Editing a nanobody against a bacterial DUF2442 protein

The surface this nanobody covered, on a bacterial DUF2442 domain-containing protein, was a patchwork of strand, loop and short helices, with acidic and other polar side chains beside hydrophobic ones. Every structure and change in binding described here was computed, not measured.

Target sequence: MLPRVSHILANDDYTIKITFSNNEKKVYDCTKILKIEIFNELQDINYFKQARVKDGTIVWPHEQDICPDTLYLDAKEI

Starting nanobody: QVQLQESGGGLVQAGGSLRLSCAVSGSTFSIPIMGWYRQAPGKQREFVASILSNGNTFYRDSVKGRFTISRDNAKNTVYLQMNSLKPEDTAVYYCNAHARSEYDVYVSPNYWGQGTQVTVSS

Co-folded model of the target and the binder:
């Protein structure tokens, strides 16, 4: 099982700094997903920054989430 | 100490145009994102458009092709050109900015204007 999300910080440039369960720190760039219909609401930066950790991944208030394996594999090393 | 002042609202007939402006004063630090939100009576505030300091823009689907956001970084001013206005665009429009300072290592402070009324009559 790949590491899971334990802590996040959402930035004003649509990136999220992620601390994983193994203490690795990566940055996930959400700009590519903002055009996908289920993620269109994230274009509102004030909504985007309401991201929280739930069940080892990132969830927004209207229940948008990202596959936790996608977060670990696609996020960039700091 | 950062203040946002909107202008350009008013009454216009459907199909008409308005140009909103928002000037940010008191800032000597970066402003990575500026945007416009609106709130109609009895409804929640909704996102309209945003623009990053690098020029990238985002729009609510219902305004794409009708509204254009732009910014003048030298004047710290954001604009919303609203064309082909519809009665459903009637709302108070709020300017929003996220501004970085050298003392805020976590999150840029979030600033709001007082709003400007846009009324589109049929």
């Amino acid at each position: 099982m790949l590491p899971r999300v334990s802590h996040i910080l959402a930035n004003d440039d649509y990136t999220i700094k992620i601390t994983f369960s193994n203490n690795e720190k990566k940055v996930y760039d959400c700009t590519k997903i903002l055009k996908i219909e289920i993620f269109n609401e994230l274009q509102d930066i004030n909504y985007f920054k309401q991201a929280r950790v739930k069940d080892g991944t990132i969830v927004w208030p209207h229940e948008q989430d990202i596959c936790p394996d996608t977060l670990y594999l696609d996020a960039k090393e700091i | 100490q950062v203040q946002l002042q909107e202008s350009g609202g008013g009454l216009v007939q459907a199909g008409g145009s308005l140009r909103l402006s928002c000037a940010v004063s008191g800032s000597t630090f970066s402003i990575p994102i500026m945007g416009w939100y609106r709130q109609a009576p009895g409804k929640q505030r909704e996102f309209v458009a945003s623009i990053l300091s690098n020029g990238n823009t985002f729009y609510r689907d219902s305004v794409k092709g009708r509204f254009t956001i732009s910014r003048d970084n030298a004047k710290n001013t954001v604009y919303l050109q609203m064309n082909s206005l519809k009665p459903e665009d009637t709302a108070v429009y709020y300017c929003n900015a996220h501004a970085r300072s050298e003392y805020d290592v976590y999150v840029s402070p979030n600033y709001w204007g007082q709003g400007t009324q846009v009324t589109v009559s049929s």

Residues are numbered sequentially along each chain, not by an antibody scheme. The site ran from the target's strand at Leu9, through Asp12 and Tyr14, to a largely helical region including Leu34, Asp44 and Asn46. The nanobody met it with its framework and all three variable loops, CDR1 to CDR3. Each trial edited the working design, the best so far, and was compared with it.

For Y106A/S108R, both in CDR3, the model expected binding to fall sharply. The binder's Tyr106 had only grazed the target's Leu9, while Ser108 had hydrogen-bonded to the target's Asp12. Arginine can pair with aspartate, but may have been too long for a serine's place. The variant could not be placed reliably, and neither edit could be singled out.

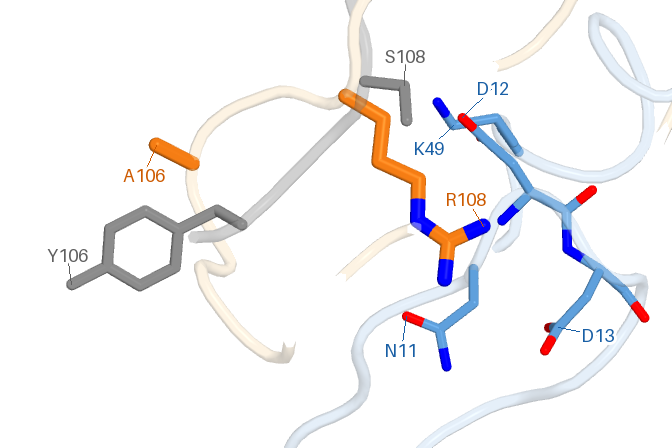
Y106A/S108R near the target's Asn11, Asp12 and Lys49, with old side chains gray, new ones orange and target residues blue. Dashes in these pictures mark polar contacts in a single prediction; the text goes by what most predictions agree on, which may be fewer bonds.

Per the model, binding after I33V in CDR1 moved downward. The binder's Ile33 had rested against the target's Tyr14 and Ile45; with valine, the binding position became uncertain. Valine is just one carbon smaller, which suggests that this hydrophobic spot needed isoleucine's full reach.

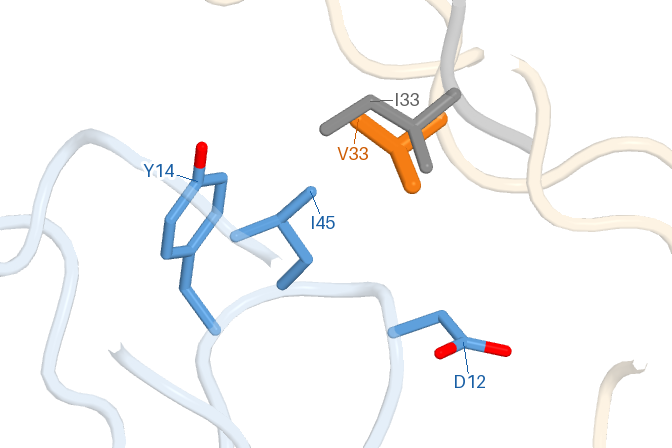
I33V beside the target's Asp12, Tyr14 and Ile45.

The I33R/H98L variant's affinity probably sank far below the working design's. The binder's His98, in CDR3, had hydrogen-bonded to the target's Asp12 and Asn46 and leaned on Ile45. Leucine's side chain cannot make such bonds, and arginine brought a charge to the hydrophobic position 33. Either could explain why no dependable complex emerged.

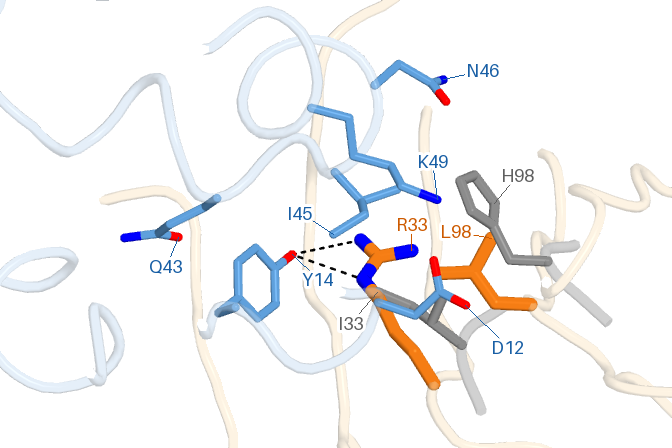
I33R/H98L among the target's Asp12, Tyr14, Ile45 and Asn46.

Our model suggested that L52I/N110Y greatly hindered recognition of the target. In the binder, Leu52 of CDR2 had lain against the target's Tyr14, and Asn110 of CDR3 had hydrogen-bonded to its Asn46. The variant's placement was unresolved. A bulky ring replacing a small amide seems the harsher change, though isoleucine's different branching may also have mattered.

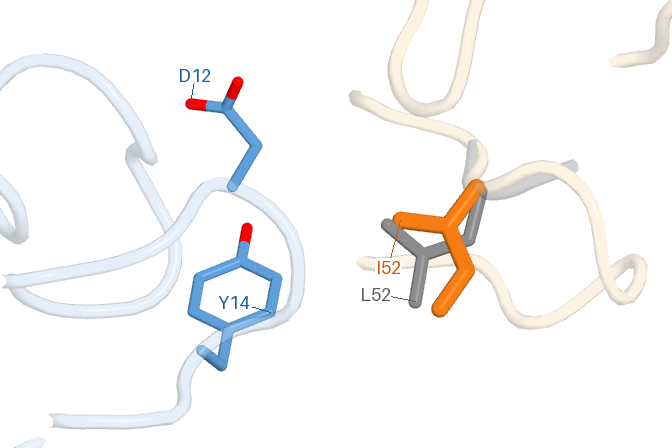
L52I near the target's Asp12 and Tyr14, overlaid on the earlier pose.

For F58E in CDR2, the model expected a steep drop in binding. The binder's Phe58 had spread its ring across the target's Tyr14, Leu34, Lys35 and Gln43. With glutamate, no convincing arrangement appeared. A possible salt bridge to that lysine was apparently no substitute for a broad nonpolar face.

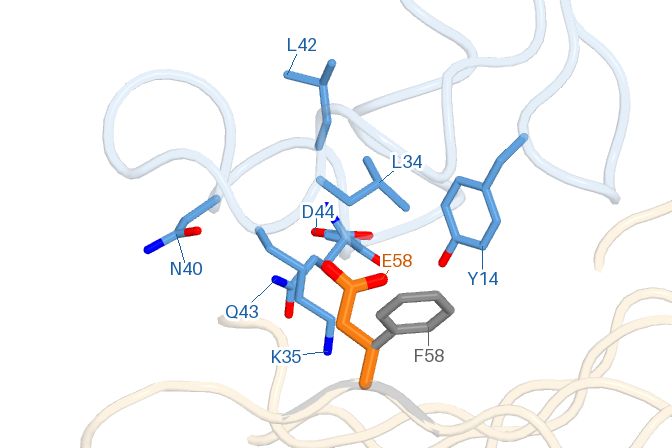
F58E facing the target's Tyr14, Leu34, Lys35 and Gln43, overlaid on the earlier pose.

After I33V/N110R, modelled binding moved far downward, with no trustworthy fit. The valine had already been unfavorable alone. The larger loss here suggested that a long, charged arginine was also a poor replacement for the binder's Asn110 beside the target's Asn46.

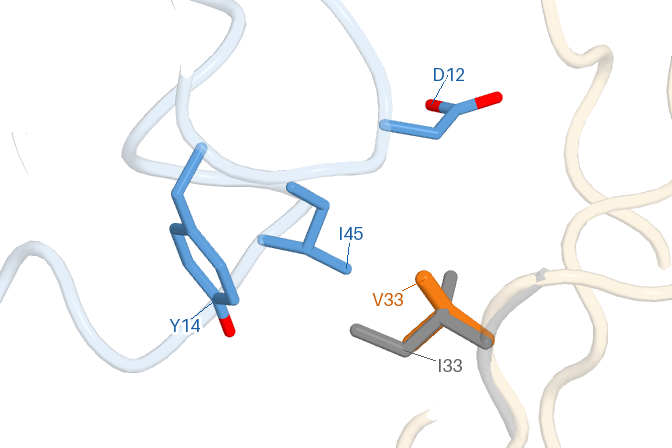
I33V by the target's Tyr14 and Ile45, overlaid on the earlier pose.

The H98L/S108Y variant's predicted affinity sank far below the working design's. Both original binder residues had hydrogen-bonded to the target's Asp12. Leucine removed one partner and tyrosine moved the other's hydroxyl much farther out, plausibly leaving the aspartate unsatisfied. The model could not settle on a complex.

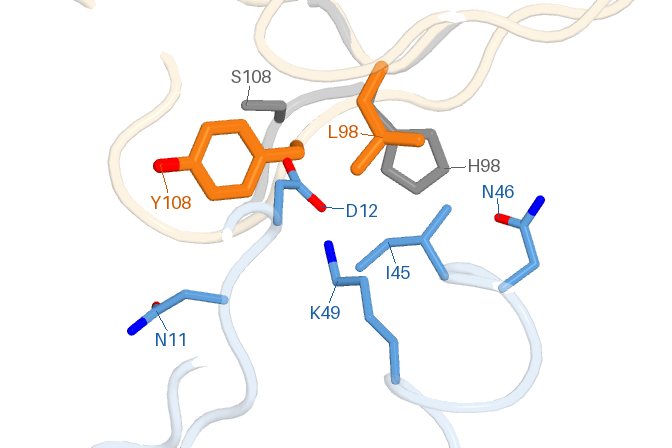
H98L/S108Y around the target's Asp12, Ile45 and Asn46, overlaid on the earlier pose.

Our model suggested that N96H, at the base of CDR3, severely hindered recognition. The binder's Asn96 had hydrogen-bonded to the target's Asn46, whereas the variant had no clear binding position. Histidine can hydrogen-bond too, so size and geometry probably mattered as much as polarity.

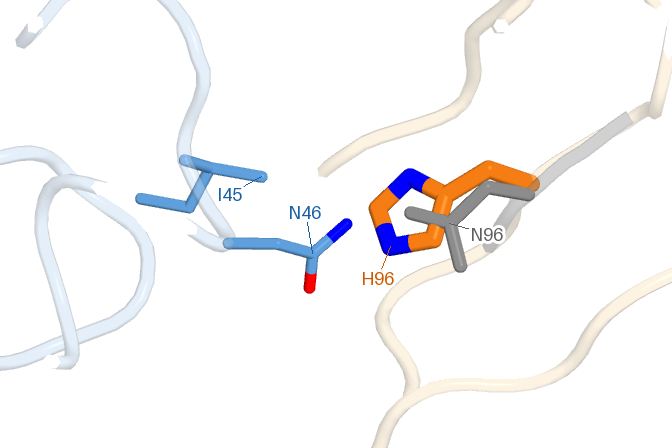
N96H next to the target's Ile45 and Asn46, overlaid on the earlier pose.

For P32S in CDR1, the model expected binding to rise substantially. The binder's Pro32 had merely brushed the target's Asp12, but serine hydrogen-bonded to it, as suits a small hydroxyl facing a carboxylate. Elsewhere, the binder's His98 gained a hydrogen bond and close contact with the target's Lys49, perhaps because the interface settled differently. This variant became the working design.

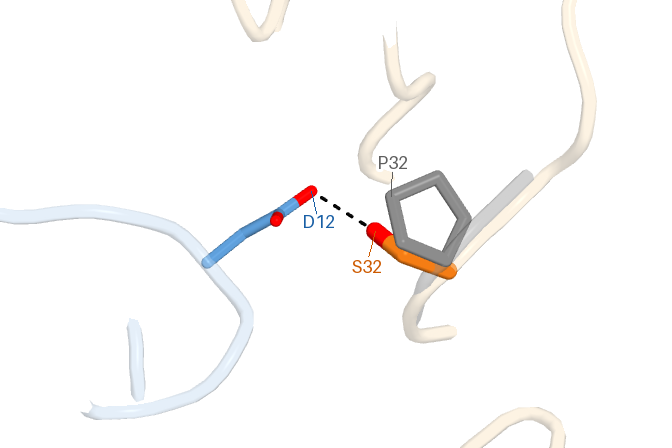
P32S beside the target's Asp12.

Per the model, binding after I33V/Y106A moved downward. By now the binder's Ile33 lay against the target's Asp12, Tyr14 and Ile45, and Tyr106 against its Leu9, Asn11 and Lys17. The smaller replacements kept only glancing contacts. The binder's Ser32 bonded to the backbone of that aspartate instead of its side chain, and His98 lost the target's Lys49. New contact between the binder's Phe47 and the target's Gln43 apparently did not compensate.

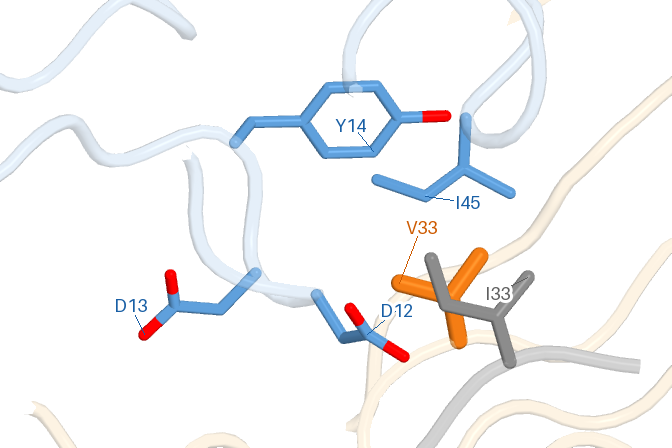
I33V with the target's Asp12, Asp13, Tyr14 and Ile45.

The N96S/N110L variant's affinity probably fell well below the working design's, and its placement was unreliable. Both binder asparagines had sat by the target's Asn46, with Asn96 hydrogen-bonding to it. Serine may have been too short and leucine too nonpolar for that partner.

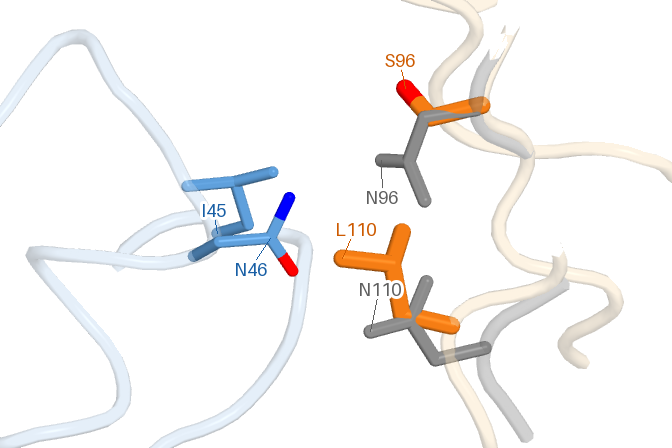
N96S/N110L by the target's Ile45 and Asn46, overlaid on the earlier pose.

Our model suggested that I33P strongly hindered recognition. Proline kept contact with the target's Asp12 and Ile45 but lost Tyr14. The binder's Phe47 again picked up the target's Gln43, while the bond from Ser32 to the target's Asp12 vanished, as did His98's hold on its Lys49. Proline's constrained backbone may have disturbed CDR1.

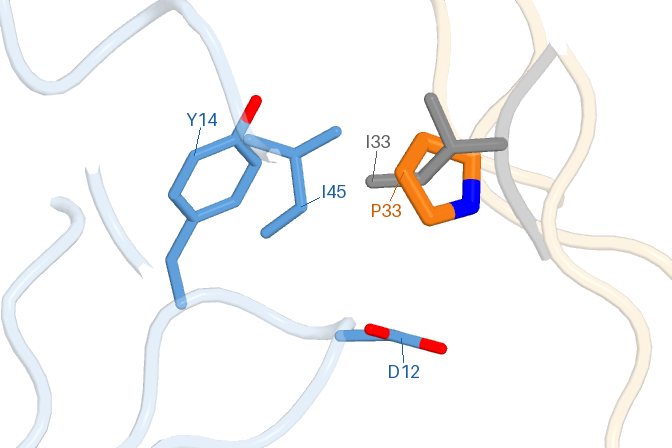
I33P near the target's Asp12, Tyr14 and Ile45.

For L52R, the model expected binding to hold about steady. Arginine lay against the target's Tyr14 as leucine had, perhaps using its hydrocarbon stem in the same way. With no clear gain, the working design kept leucine.

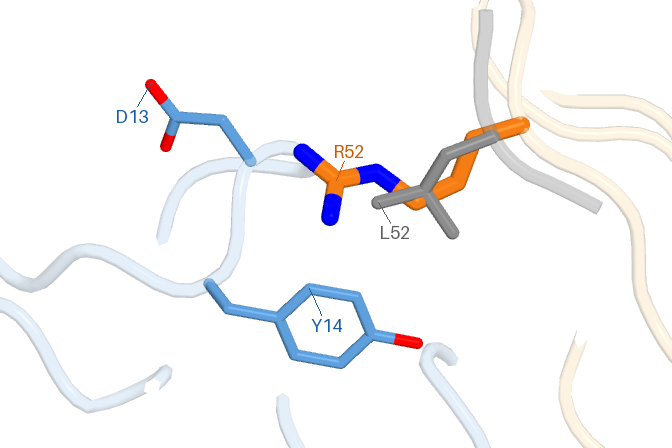
L52R beside the target's Asp13 and Tyr14.

Modelled binding after Y59P/N96G moved sharply downward, leaving the complex ill-defined. The binder's Tyr59, in CDR2, had only skimmed the target's Gln43, but proline could have distorted the backbone beside Phe58. Glycine removed the side chain that bonded to the target's Asn46. Their shares could not be separated.

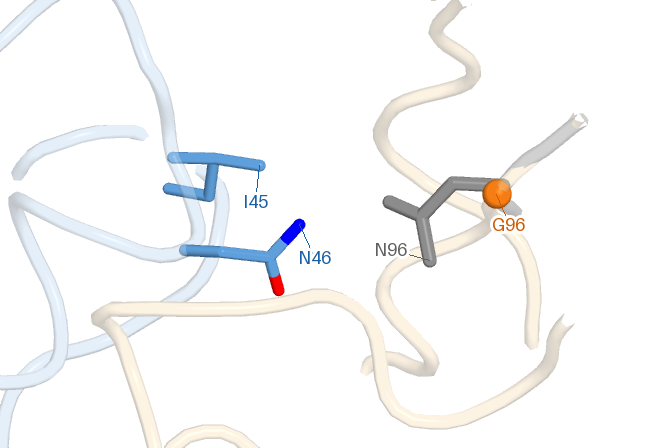
N96G near the target's Ile45 and Asn46, overlaid on the earlier pose.

The Y106L variant's affinity probably sank below the working design's. Leucine still met the target's Leu9 but not Asn11 or Lys17, and the binder's His98 no longer nestled against the target's Lys49. Tyrosine's longer, polar-tipped ring seemed better suited to spanning this mixed strand surface.

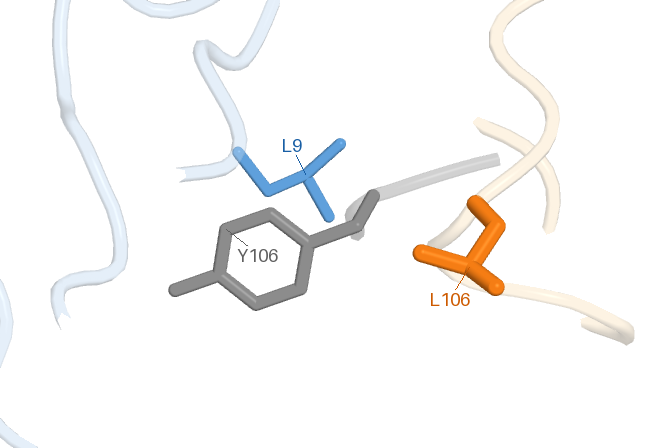
Y106L at the target's Leu9, with the old binder overlaid on the new pose.

Our model suggested that R100P in CDR3 greatly hindered recognition. Neither arginine nor proline touched the target consistently, yet the binder shifted and its His98 lost the target's Lys49. The effect was probably indirect, through the shape of the loop.

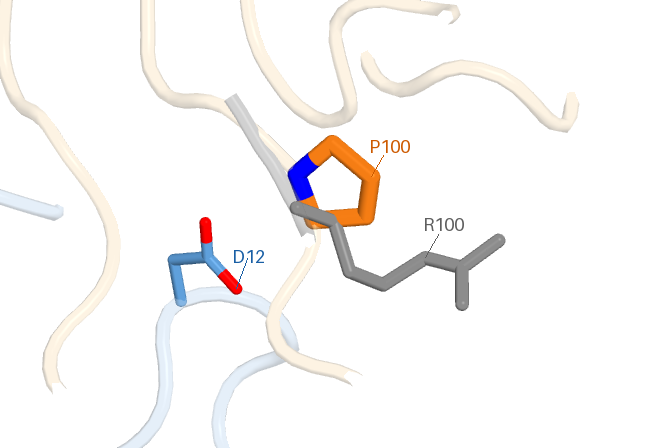
R100P with the target's Asp12.

For N56L/A99L, the model expected binding to rise. The binder's position 56, in CDR2, had no lasting target contact before or after, and position 99, in CDR3, stayed at the fringe of the target's Asp12. The contacts did not explain the gain, and neither edit was tried alone. Both entered the working design.

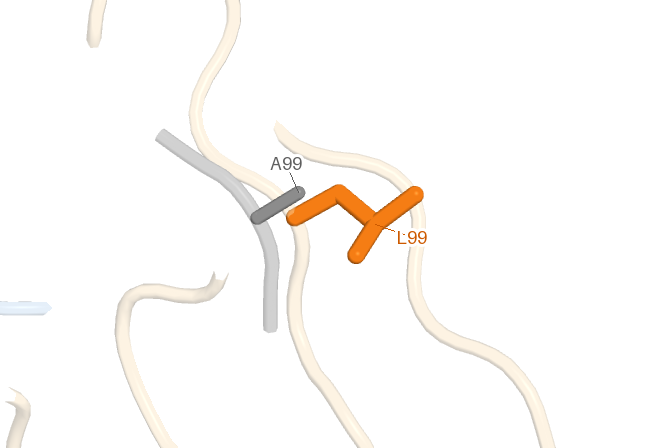
A99L, with no target residue close enough to be drawn.

Per the model, binding after L52E/Y106A moved far downward, and no credible fit was found. Alanine gave up the ring that had covered the target's Leu9, Asn11 and Lys17. Glutamate put a negative charge by the target's Tyr14, close to its acidic Asp12 and Asp13. That might be less welcome than arginine had been, but it was not tested separately.

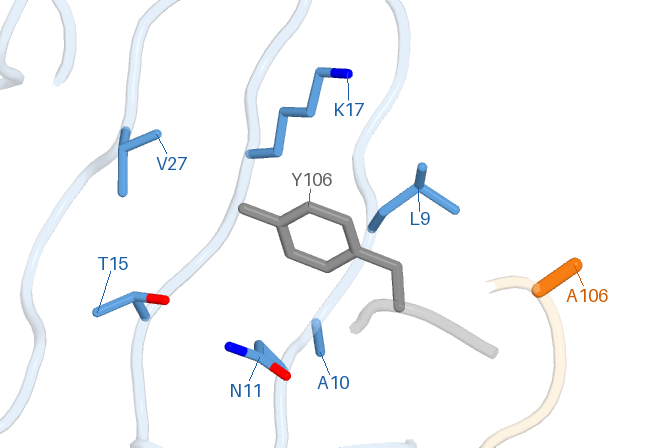
Y106A opposite the target's Leu9, Asn11 and Lys17, overlaid on the earlier pose.

The N110Q variant's affinity probably dropped far below the working design's. The binder's Asn110 by then made only faint contact with the target's Asn46, as did glutamine. However, the binder's His98 lost its hydrogen bond and close contact with the target's Lys49, hinting that even one extra carbon could unsettle CDR3.

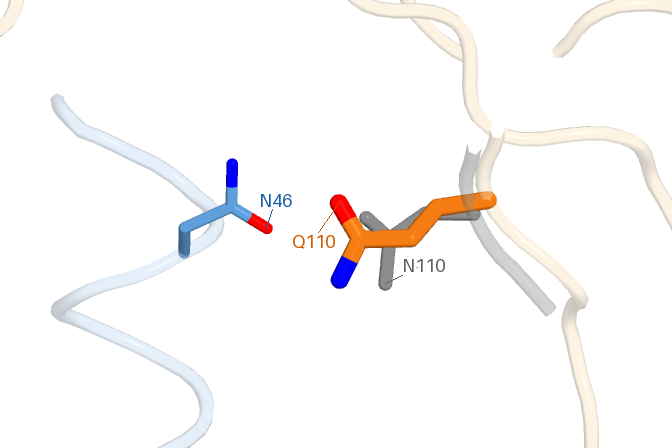
N110Q beside the target's Asn46.

The best design overall carried P32S/N56L/A99L. It had a confidently modelled interface and was predicted to bind far better than the starting nanobody.

Final nanobody: QVQLQESGGGLVQAGGSLRLSCAVSGSTFSISIMGWYRQAPGKQREFVASILSNGLTFYRDSVKGRFTISRDNAKNTVYLQMNSLKPEDTAVYYCNAHLRSEYDVYVSPNYWGQGTQVTVSS

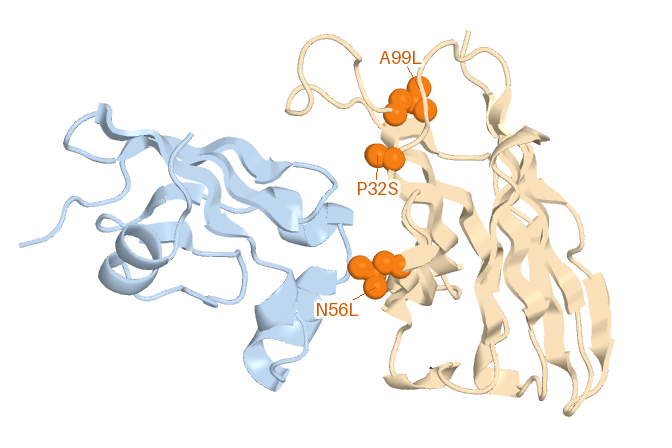
The final complex, with the target pale blue, the binder pale orange and side chains that differ from the start as orange spheres.

For this target, the predictions favor compact hydrogen-bonding partners around its polar residues. The binder's Ser32 and Ser108 served the target's Asp12, Asn96 served its Asn46, and His98 linked both with its Lys49. Asparagine was also preferred at binder position 110. The framework's Tyr37 and Phe47 met the target's Asp44 but were never varied.

Around those bonds, the predictions favor well-filled hydrophobic contacts: the binder's Ile33 against the target's Ile45, Phe58 across its Tyr14 and Leu34, and Tyr106 along its strand at Leu9. Binder position 52 accepted leucine or arginine, and the leucines at 56 and 99 were favored as a pair. The modelled results argue against shrinking the side chains at binder positions 33 and 106, putting an acid at 58, enlarging the asparagines at 96 and 110, or introducing proline at 33 or 100.